# Mutations in a minibinder against a Rhizoctonia solani HIG1 domain-containing protein

Target, the HIG1 domain-containing protein of Rhizoctonia solani: MKIVTKEEQEEAARVTMWGGFRGGVLGLTIAAPSLYIAGVFYPKVRRIPVVQKTWLLLIATLGFGMTNAELTYNNYLGMQRYKRMMAELEQQ

Starting binder: GPSLEELLEEEEEEEQERRTFRNLTITIMAAAIDIWIAIVNDDDDAEKQIKRLIDYVKEQAKQMPPGSPIQVILTVVLPILKAGEKFIKKNR

Co-folded model of the target and the binder:
Amino acid sequence: MKIVTKEEQEEAARVTMWGGFRGGVLGLTIAAPSLYIAGVFYPKVRRIPVVQKTWLLLIATLGFGMTNAELTYNNYLGMQRYKRMMAELEQQ
Amino acid sequence: GPSLEELLEEEEEEEQERRTFRNLTITIMAAAIDIWIAIVNDDDDAEKQIKRLIDYVKEQAKQMPPGSPIQVILTVVLPILKAGEKFIKKNR
């Protein structure tokens, strides 16, 4: 089945965007405290310029965000296939 | 009901979309890491690399179907990259 309604596409995009947002927040929640803690124990990390630290946080946010968005979308597609298969079996 | 050939075709399309999503993620992250290295080395090329990445994301977003999950994610990534560019220009 390849019937993709506008409603299904909009739902998939919303789910994927939320997956991306959750992943980005997760990435930032890991990276920012990690940099802070590393700065407490290692003065060289504390002296890292703000520009370099900001770009590292951006990398973590985008990396986790896009990866989780892809995973969330793949899970959504698998769930839709399962639901469709169950509905078809019930009608037989 | 749906034929076996239709089910296999649908799975192929999803696999192609998954590959596209993953390849975009890898490409964007590799470029972001290269930009970080340029910043660490105080290389003037960093700003050029950021512009190239922003242009790449813009072009990829235009090539995606409007409202598709990949297109939606790329339109969110774009302002994040632009904010990063502005921050780097301000601090150099």
């Amino acid at each position: 089945m390849k019937i993709v309604t506008k409603e299904e596409q909009e739902e998939a995009a919303r789910v994927t965007m939320w997956g991306g947002f959750r992943g980005g927040v997760l990435g930032l929640t890991i990276a920012a405290p990690s940099l802070y803690i590393a700065g407490v124990f290692y003065p060289k990390v504390r002296r890292i310029p703000v520009v370099q630290k900001t770009w590292l946080l951006l990398i973590a946010t985008l990396g986790f965000g896009m990866t989780n968005a892809e995973l969330t979308y793949n899970n959504y597609l698998g769930m839709q296939r399962y639901k469709r298969m169950m509905a078809e079996l019930e009608q037989q | 009901g749906p034929s076996l050939e239709e089910l296999l075709e649908e799975e192929e399309e999803e696999e192609q979309e998954r590959r596209t999503f993953r390849n975009l993620t890898i490409t964007i992250m590799a470029a972001a890491i290269d930009i970080w290295i340029a910043i660490v080395n105080d290389d003037d090329d960093a700003e050029k690399q950021i512009k190239r990445l922003i242009d790449y994301v813009k072009e990829q977003a235009k090539q995606m179907p409007p409202g598709s999950p990949i297109q939606v994610i790329l339109t969110v990534v774009l302002p994040i990259l632009k904010a990063g560019e502005k921050f780097i220009k301000k601090n150099r």

All structures and binding effects described here were predicted computationally, not measured.

1. The first mutant combined p.Arg18Lys, p.Ile88Met and p.Asn91His, at binder positions touching target Asn74, Trp55 and Val51, respectively. Next to the reference, initially the starting binder, it was predicted to bind about equally well and was not kept. Lys18 and His91 retained their partners, while Met88 moved to target Val51.

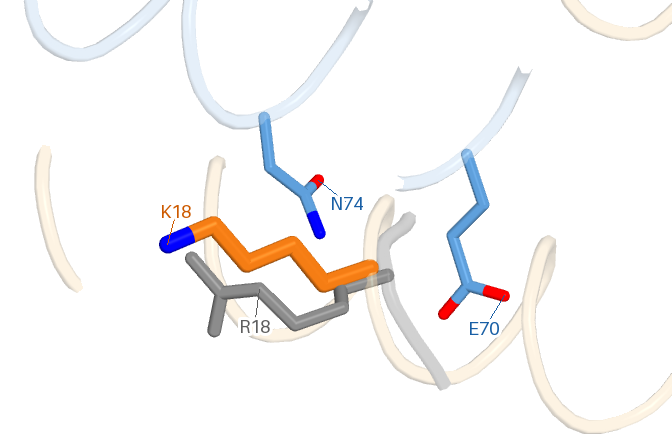
Close-up of p.Arg18Lys with target Glu70 and Asn74 (old side chain gray, new orange, target residues blue). Only one of the repeated predictions is pictured each time, with dashes for its possible hydrogen bonds; only those that persist from model to model count as bonds in the text.

2. Before p.Arg22His, p.Leu81Glu and p.Glu85Pro, binder Arg22 formed a salt bridge with target Glu70, Leu81 lay against target Leu62, and Glu85 grazed target Trp55. The prediction: a worse binder. The pose shifted, and although His22 hydrogen-bonded to Glu70, positions 81 and 85 lost contact. A charge facing leucine or a proline within helix 3 could have been responsible.

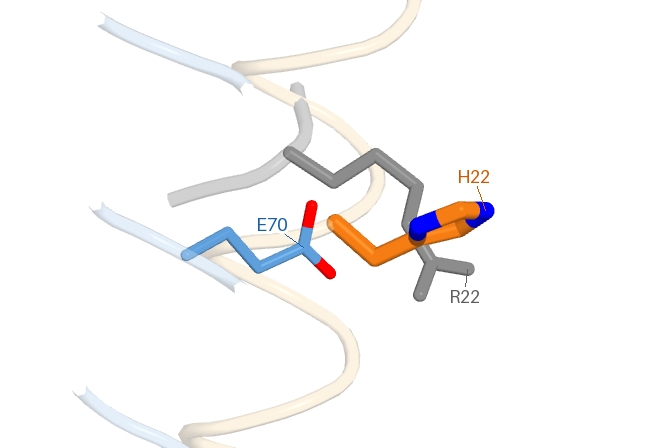
The p.Arg22His site with target Glu70.

3. The mutations p.Glu11Met, p.Glu17Asp and p.Gly67Pro replaced a glutamate brushing target Arg81, another hydrogen-bonded to target Tyr73, and a loop glycine near target Gln9. Set against the reference, predicted binding was indistinguishable. Asp17 kept the hydrogen bond and Pro67 met target Lys6, Gln9 and Glu10, perhaps offsetting the lost backbone bond from binder Pro66 to Gln9.

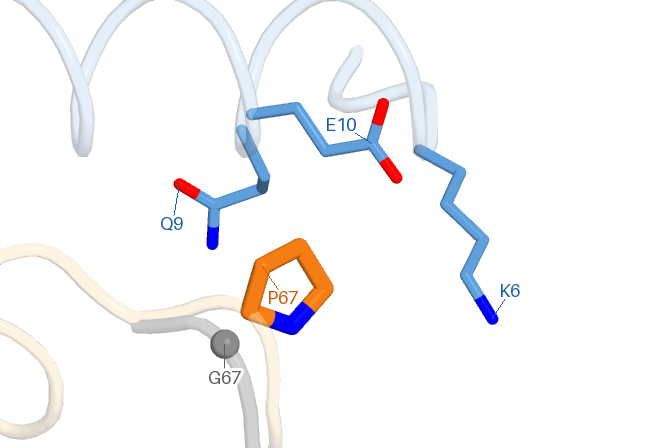
The p.Gly67Pro site with target Lys6, Gln9 and Glu10.

4. Next came p.Phe21Leu, p.Ile73Ser and p.Val77Ile. Binder Phe21 and Ile73 had converged on target Thr16 and Ala69, with Val77 against target Leu62 and Met66. Compared with the reference, this mutant was predicted to bind far worse. It could not be placed reliably, possibly because two large hydrophobic side chains on one patch had shrunk together.

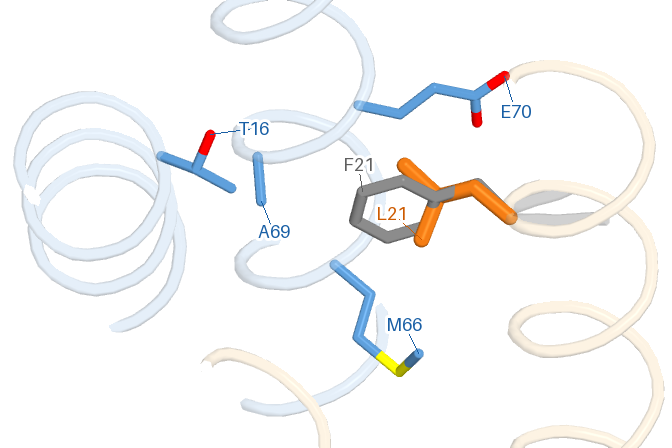
The p.Phe21Leu site with target Thr16, Met66, Ala69 and Glu70.

5. Of the residues changed by p.Thr25Lys, p.Pro65Glu and p.Ile70Val, only Thr25 in helix 1 had a steady partner, target Met66. The computed result was a better binder, which became the reference. Lys25 lay along target Met66 and Thr67 and formed a salt bridge with target Glu70, suiting its greasy stem and charged tip. Binder Glu65 only grazed the target and Val70 stayed clear, making the lysine the likeliest contributor, though it was not tested alone.

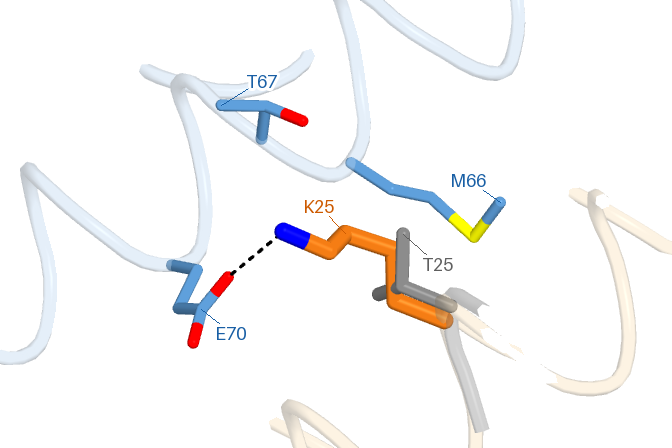
The p.Thr25Lys site with target Met66, Thr67 and Glu70.

6. The mutations p.Glu6Asp, p.Glu15Asp and p.Leu78Val shortened three helical residues lacking stable target contacts. Against the reference, predicted binding proved superior, and all three were carried forward. Asp15 formed a salt bridge with target Arg81, and binder Pro2, Leu7 and Glu10 gathered around target Ile3. These gains apparently outweighed the loss of binder Arg22's salt bridge and some packing by binder Phe21.

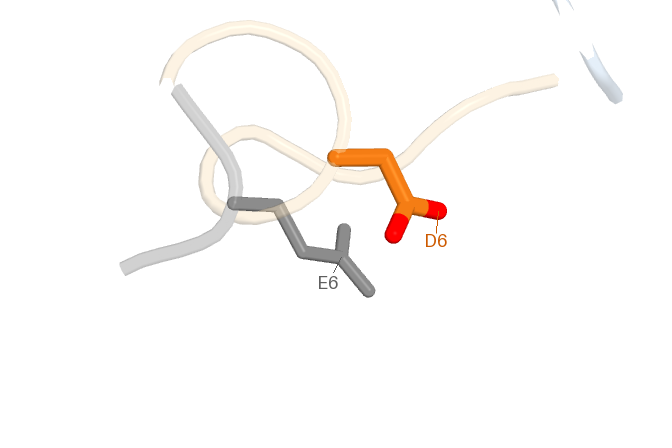
The p.Glu6Asp site, with the earlier binder overlaid on the mutant's pose and no target residue close enough to draw.

7. Before p.Arg18Gln, p.Arg22His and p.Ile88Leu, binder Arg18 hydrogen-bonded to target Asn74, Arg22 touched target Glu70, and Ile88 met target Val51 and Trp55. Beside the reference, the mutant bound about equally well in the model. Gln18 kept its hydrogen bond and His22 made one to Glu70, suggesting that neither site needed arginine.

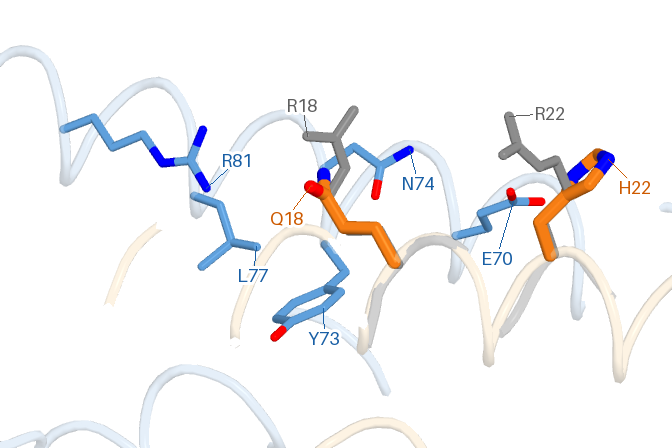
The p.Arg18Gln and p.Arg22His sites with target Glu70, Tyr73, Asn74, Leu77 and Arg81.

8. In p.Ala32Leu, p.Trp36Gly and p.Val76Ala, the first two sites adjoined target Trp55 and the third touched target Met17. The prediction: no real change in binding. Gly36 gave up the tryptophan's packing on target Leu56 and Ile59, but Leu32 spread across target Trp55, Leu58 and Leu62, plausibly compensating from one helical turn away.

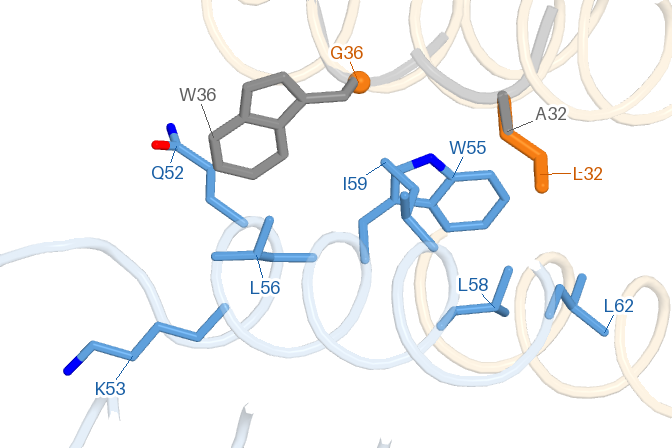
The p.Ala32Leu and p.Trp36Gly sites with target Trp55, Leu56, Leu58, Ile59 and Leu62.

9. The mutations p.Glu14Met, p.Asp15Ser and p.Leu81Gln changed two acids paired with target Arg81 (Glu14 also with Arg84) and the leucine against target Leu62. Relative to the reference, computed binding was far inferior. No dependable pose emerged, but removing both carboxylates and making a hydrophobic contact polar could each have hurt.

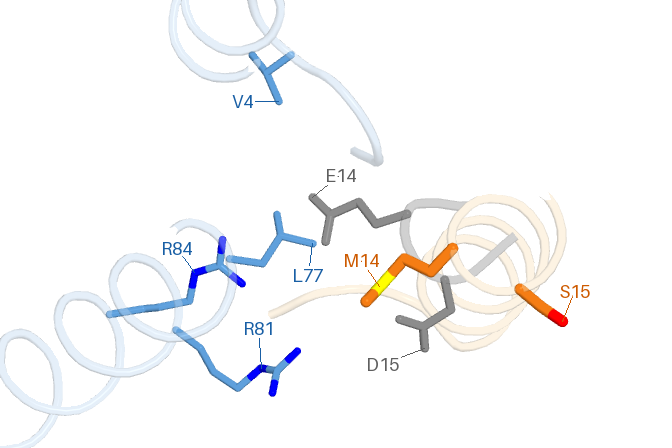
The p.Glu14Met and p.Asp15Ser sites with target Val4, Leu77, Arg81 and Arg84.

10. Next were p.Glu17Met, p.Pro69Tyr and p.Leu81Arg. Binder Glu17 had hydrogen-bonded to target Tyr73, Pro69 had nestled among target Ala12, Ala13, Thr16 and Tyr73, and Leu81 had met target Leu62. The mutant was predicted to bind far worse than the reference. Without a trustworthy pose, crowding at 69, a lost hydrogen bond and a misplaced charge remained only guesses.

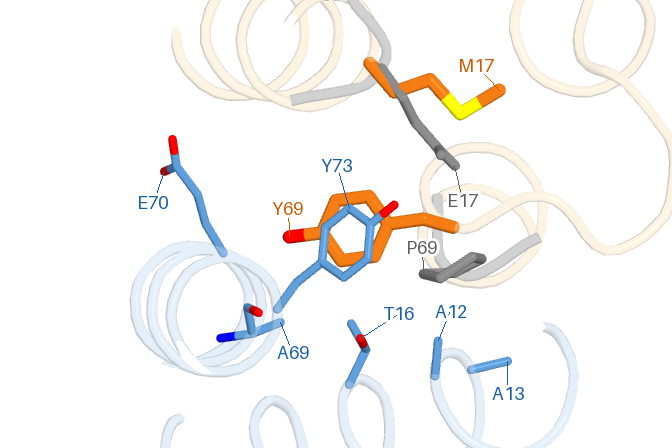
The p.Pro69Tyr and p.Glu17Met sites, overlaid on the reference pose, with target Ala12, Ala13, Thr16 and Tyr73.

11. The mutations p.Leu7Ala, p.Glu10Asp and p.Ser68Tyr altered two residues resting on target Ile3 and a loop serine skimming target Gln9 and Ala13. The modelled outcome: a worse binder. Tyr68 leaned on Gln9, but the cluster around Ile3 came apart and binder Arg18 lost its hydrogen bond. The shorter side chains probably could not reach Ile3.

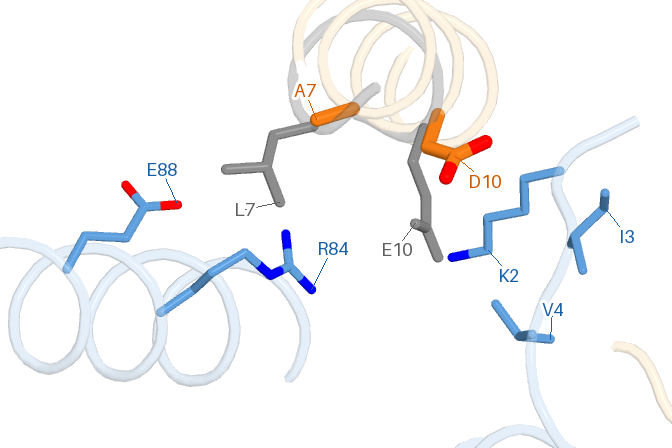
The p.Glu10Asp and p.Leu7Ala sites with target Lys2, Ile3 and Val4.

12. Before p.Ile35Leu, p.Ser68Asn and p.Ile80Tyr, binder Ile35 touched target Trp55, Ser68 brushed target Gln9, and Ile80 sat against target Leu58 and Leu62. Set against the reference, predicted binding was far inferior. Those contacts survived and Tyr80 added target Thr61, yet the distant packing around target Ile3 vanished. The local contacts did not explain so large a drop.

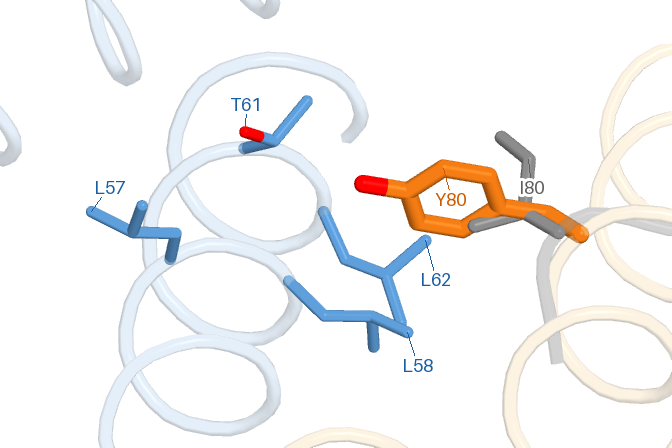
The p.Ile80Tyr site with target Leu57, Leu58, Thr61 and Leu62.

13. The mutations p.Leu7Glu, p.Val40Asp and p.Ile88Phe affected contacts with target Ile3, Gln52, and the Val51 and Trp55 pair, respectively. Next to the reference, the mutant was expected to bind about equally well. Glu7 left Ile3 and lay near the like-charged target Glu88. In possible compensation, Asp40 hydrogen-bonded to Gln52 and binder Arg22 regained its salt bridge.

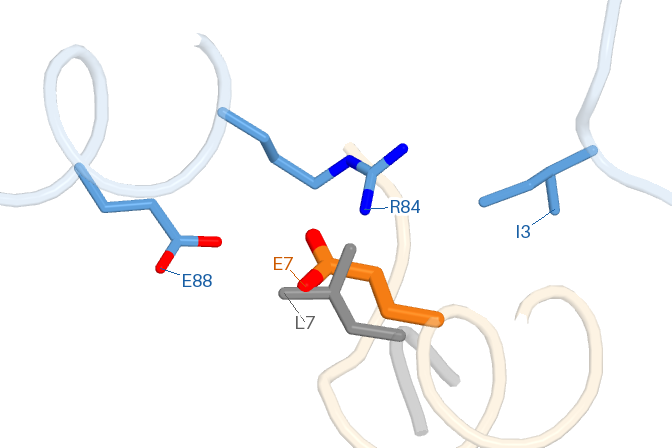
The p.Leu7Glu site with target Ile3, Arg84 and Glu88.

14. With p.Asp15Asn, p.Glu65Asp and p.Gly67Gln, the changes fell on an acid paired with target Arg81 and two loop residues grazing target Gln9. The prediction was a worse binder. Gln67 settled against Gln9, but the salt bridge and the packing around target Ile3 disappeared. Since asparagine resembles aspartate in size, the missing charge was a reasonable suspect.

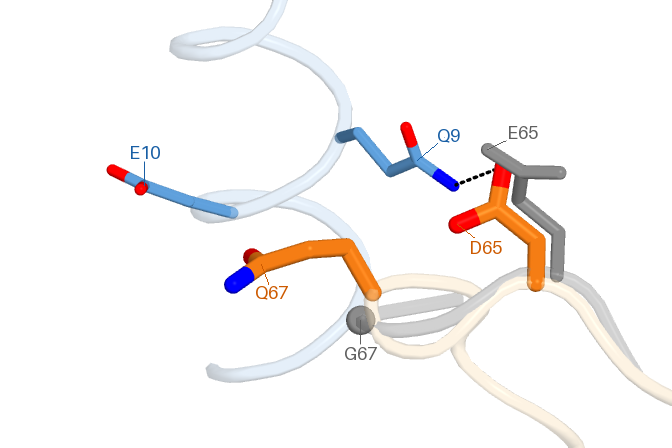
The p.Gly67Gln and p.Glu65Asp sites with target Gln9 and Glu10.

15. The mutations p.Gly1Pro, p.Ile39Leu and p.Asp45Ser replaced a glycine brushing target Met1, an isoleucine on target Gln52 and Trp55, and a helix 2 aspartate without a steady partner. Computed binding was indistinguishable from that of the reference. Leu39 stayed on Trp55, reached target Val51 and made a backbone hydrogen bond to Gln52, apparently an even exchange.

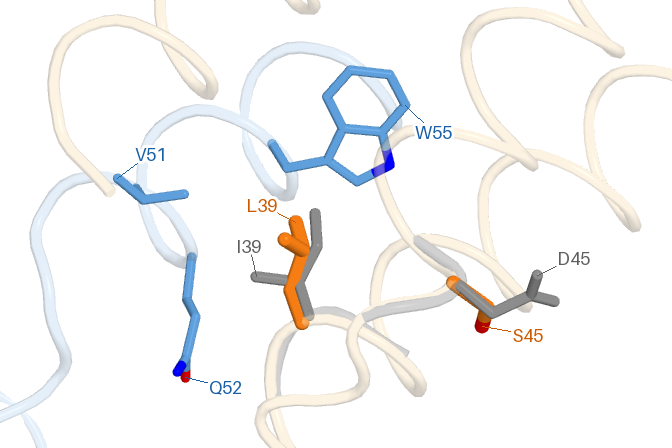
The p.Ile39Leu and p.Asp45Ser sites with target Val51, Gln52 and Trp55.

16. Among the sites of p.Ser68Met, p.Glu85Asp and p.Phe87Met, only Phe87 had made substantial contact, covering target Val50, Val51 and Thr54. Compared with the reference, the mutant was predicted to bind worse. Met87 retained only Thr54, suggesting that the valines favored a broad ring, although binder Pro2 and Leu7 also left target Ile3.

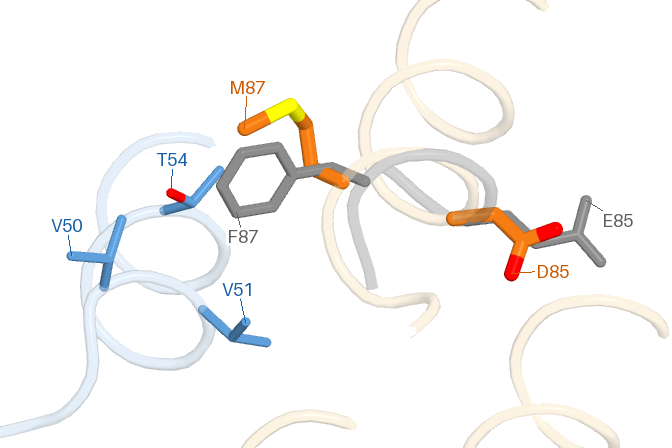
The p.Phe87Met and p.Glu85Asp sites with target Val50, Val51 and Thr54.

17. The mutations p.Val72Phe, p.Ile80Tyr and p.Gly84Trp placed aromatics along helix 3. Val72 had touched target Ala13 and Met17, Ile80 target Leu58 and Leu62, and Gly84 had scarcely reached the target. The computed result: a worse binder. Tyr80 hydrogen-bonded to target Thr61 and Trp84 covered target Thr54, Trp55 and Leu58, but binder Val77 lost target Met66 and Leu81 lost Leu62. The bulk may have propped the helix away.

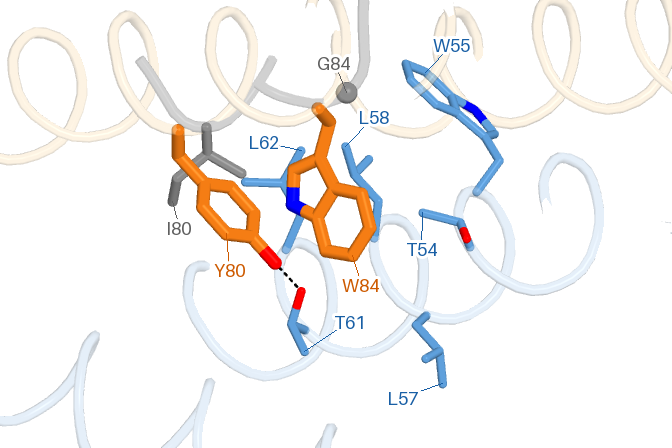
The p.Ile80Tyr and p.Gly84Trp sites with target Thr54, Trp55, Leu58, Thr61 and Leu62.

18. Before p.Met29Glu, p.Pro69Gly and p.Phe87Thr, binder Met29 lay across target Ile59, Leu62, Gly63 and Met66, while Pro69 and Phe87 covered the patches around target Thr16 and Val51. Against the reference, modelled binding was far inferior. Glu29 hydrogen-bonded to the Gly63 backbone, probably poor repayment for burying a charge, and Gly69 and Thr87 made only glancing contact.

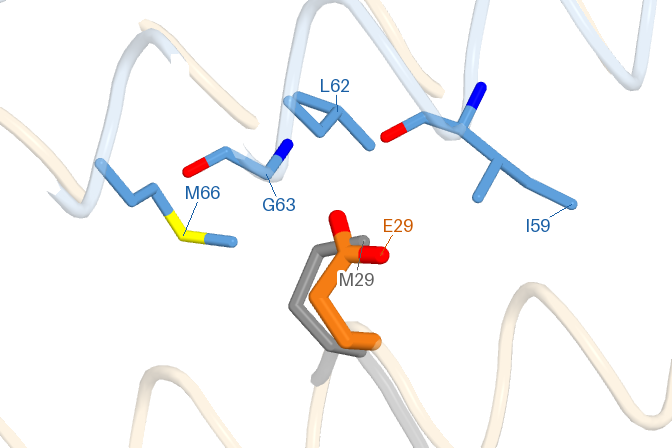
The p.Met29Glu site with target Ile59, Leu62, Gly63 and Met66.

19. The mutations p.Pro2Lys, p.Pro69Glu and p.Val76Phe replaced a proline on target Met1 and Ile3, the proline beside target Thr16, and a valine on target Met17. Next to the reference, the mutant was predicted to bind far worse. Lys2 approached the like-charged target Arg84, and Glu69 held only target Tyr73. Phe76 found new partners, including target Gly20, Gly24 and Leu62, apparently without making up for those losses.

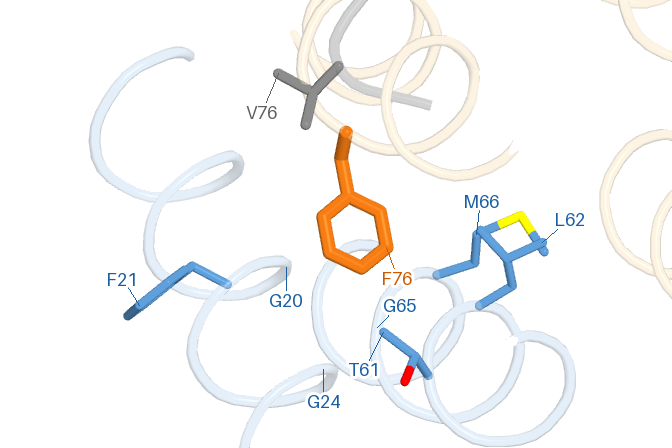
The p.Val76Phe site with target Gly20, Gly24, Thr61, Leu62 and Gly65.

The best design was mutant 6, carrying p.Glu6Asp, p.Glu15Asp, p.Thr25Lys, p.Pro65Glu, p.Ile70Val and p.Leu78Val. It was predicted to bind far better than the starting binder, with a confidently modelled interface.

Final sequence: GPSLEDLLEEEEEEDQERRTFRNLKITIMAAAIDIWIAIVNDDDDAEKQIKRLIDYVKEQAKQMEPGSPVQVILTVVVPILKAGEKFIKKNR

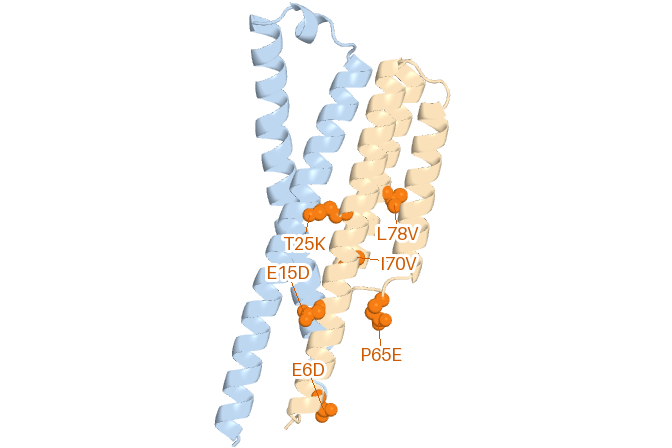
The final complex, with the target pale blue, the binder pale orange and side chains differing from the start as orange spheres.

Overall, the predictions favored a hydrophobic face on binder helices 1 and 3. Binder Met29, Val77, Ile80 and Leu81 surrounded target Leu62, and binder Phe87 covered target Val50 and Val51. Binder Phe21, Ile73 and the compact Pro69 occupied the area around target Thr16 and Ala69. Alongside this face, the predictions favored complementary charges, with binder Lys25 facing target Glu70 and binder Glu14 and Asp15 facing target Arg81. Packing around target Ile3 often accompanied better predicted binding, while binder positions 18, 39 and 88 tolerated the replacements tried.

The predictions disfavored mutants that made binder Leu81 polar, put a charge at 29, replaced Pro69 or Phe87, neutralized Asp15 or put tyrosine at 80. Because mutations always came in threes, each of these preferences remained an inference.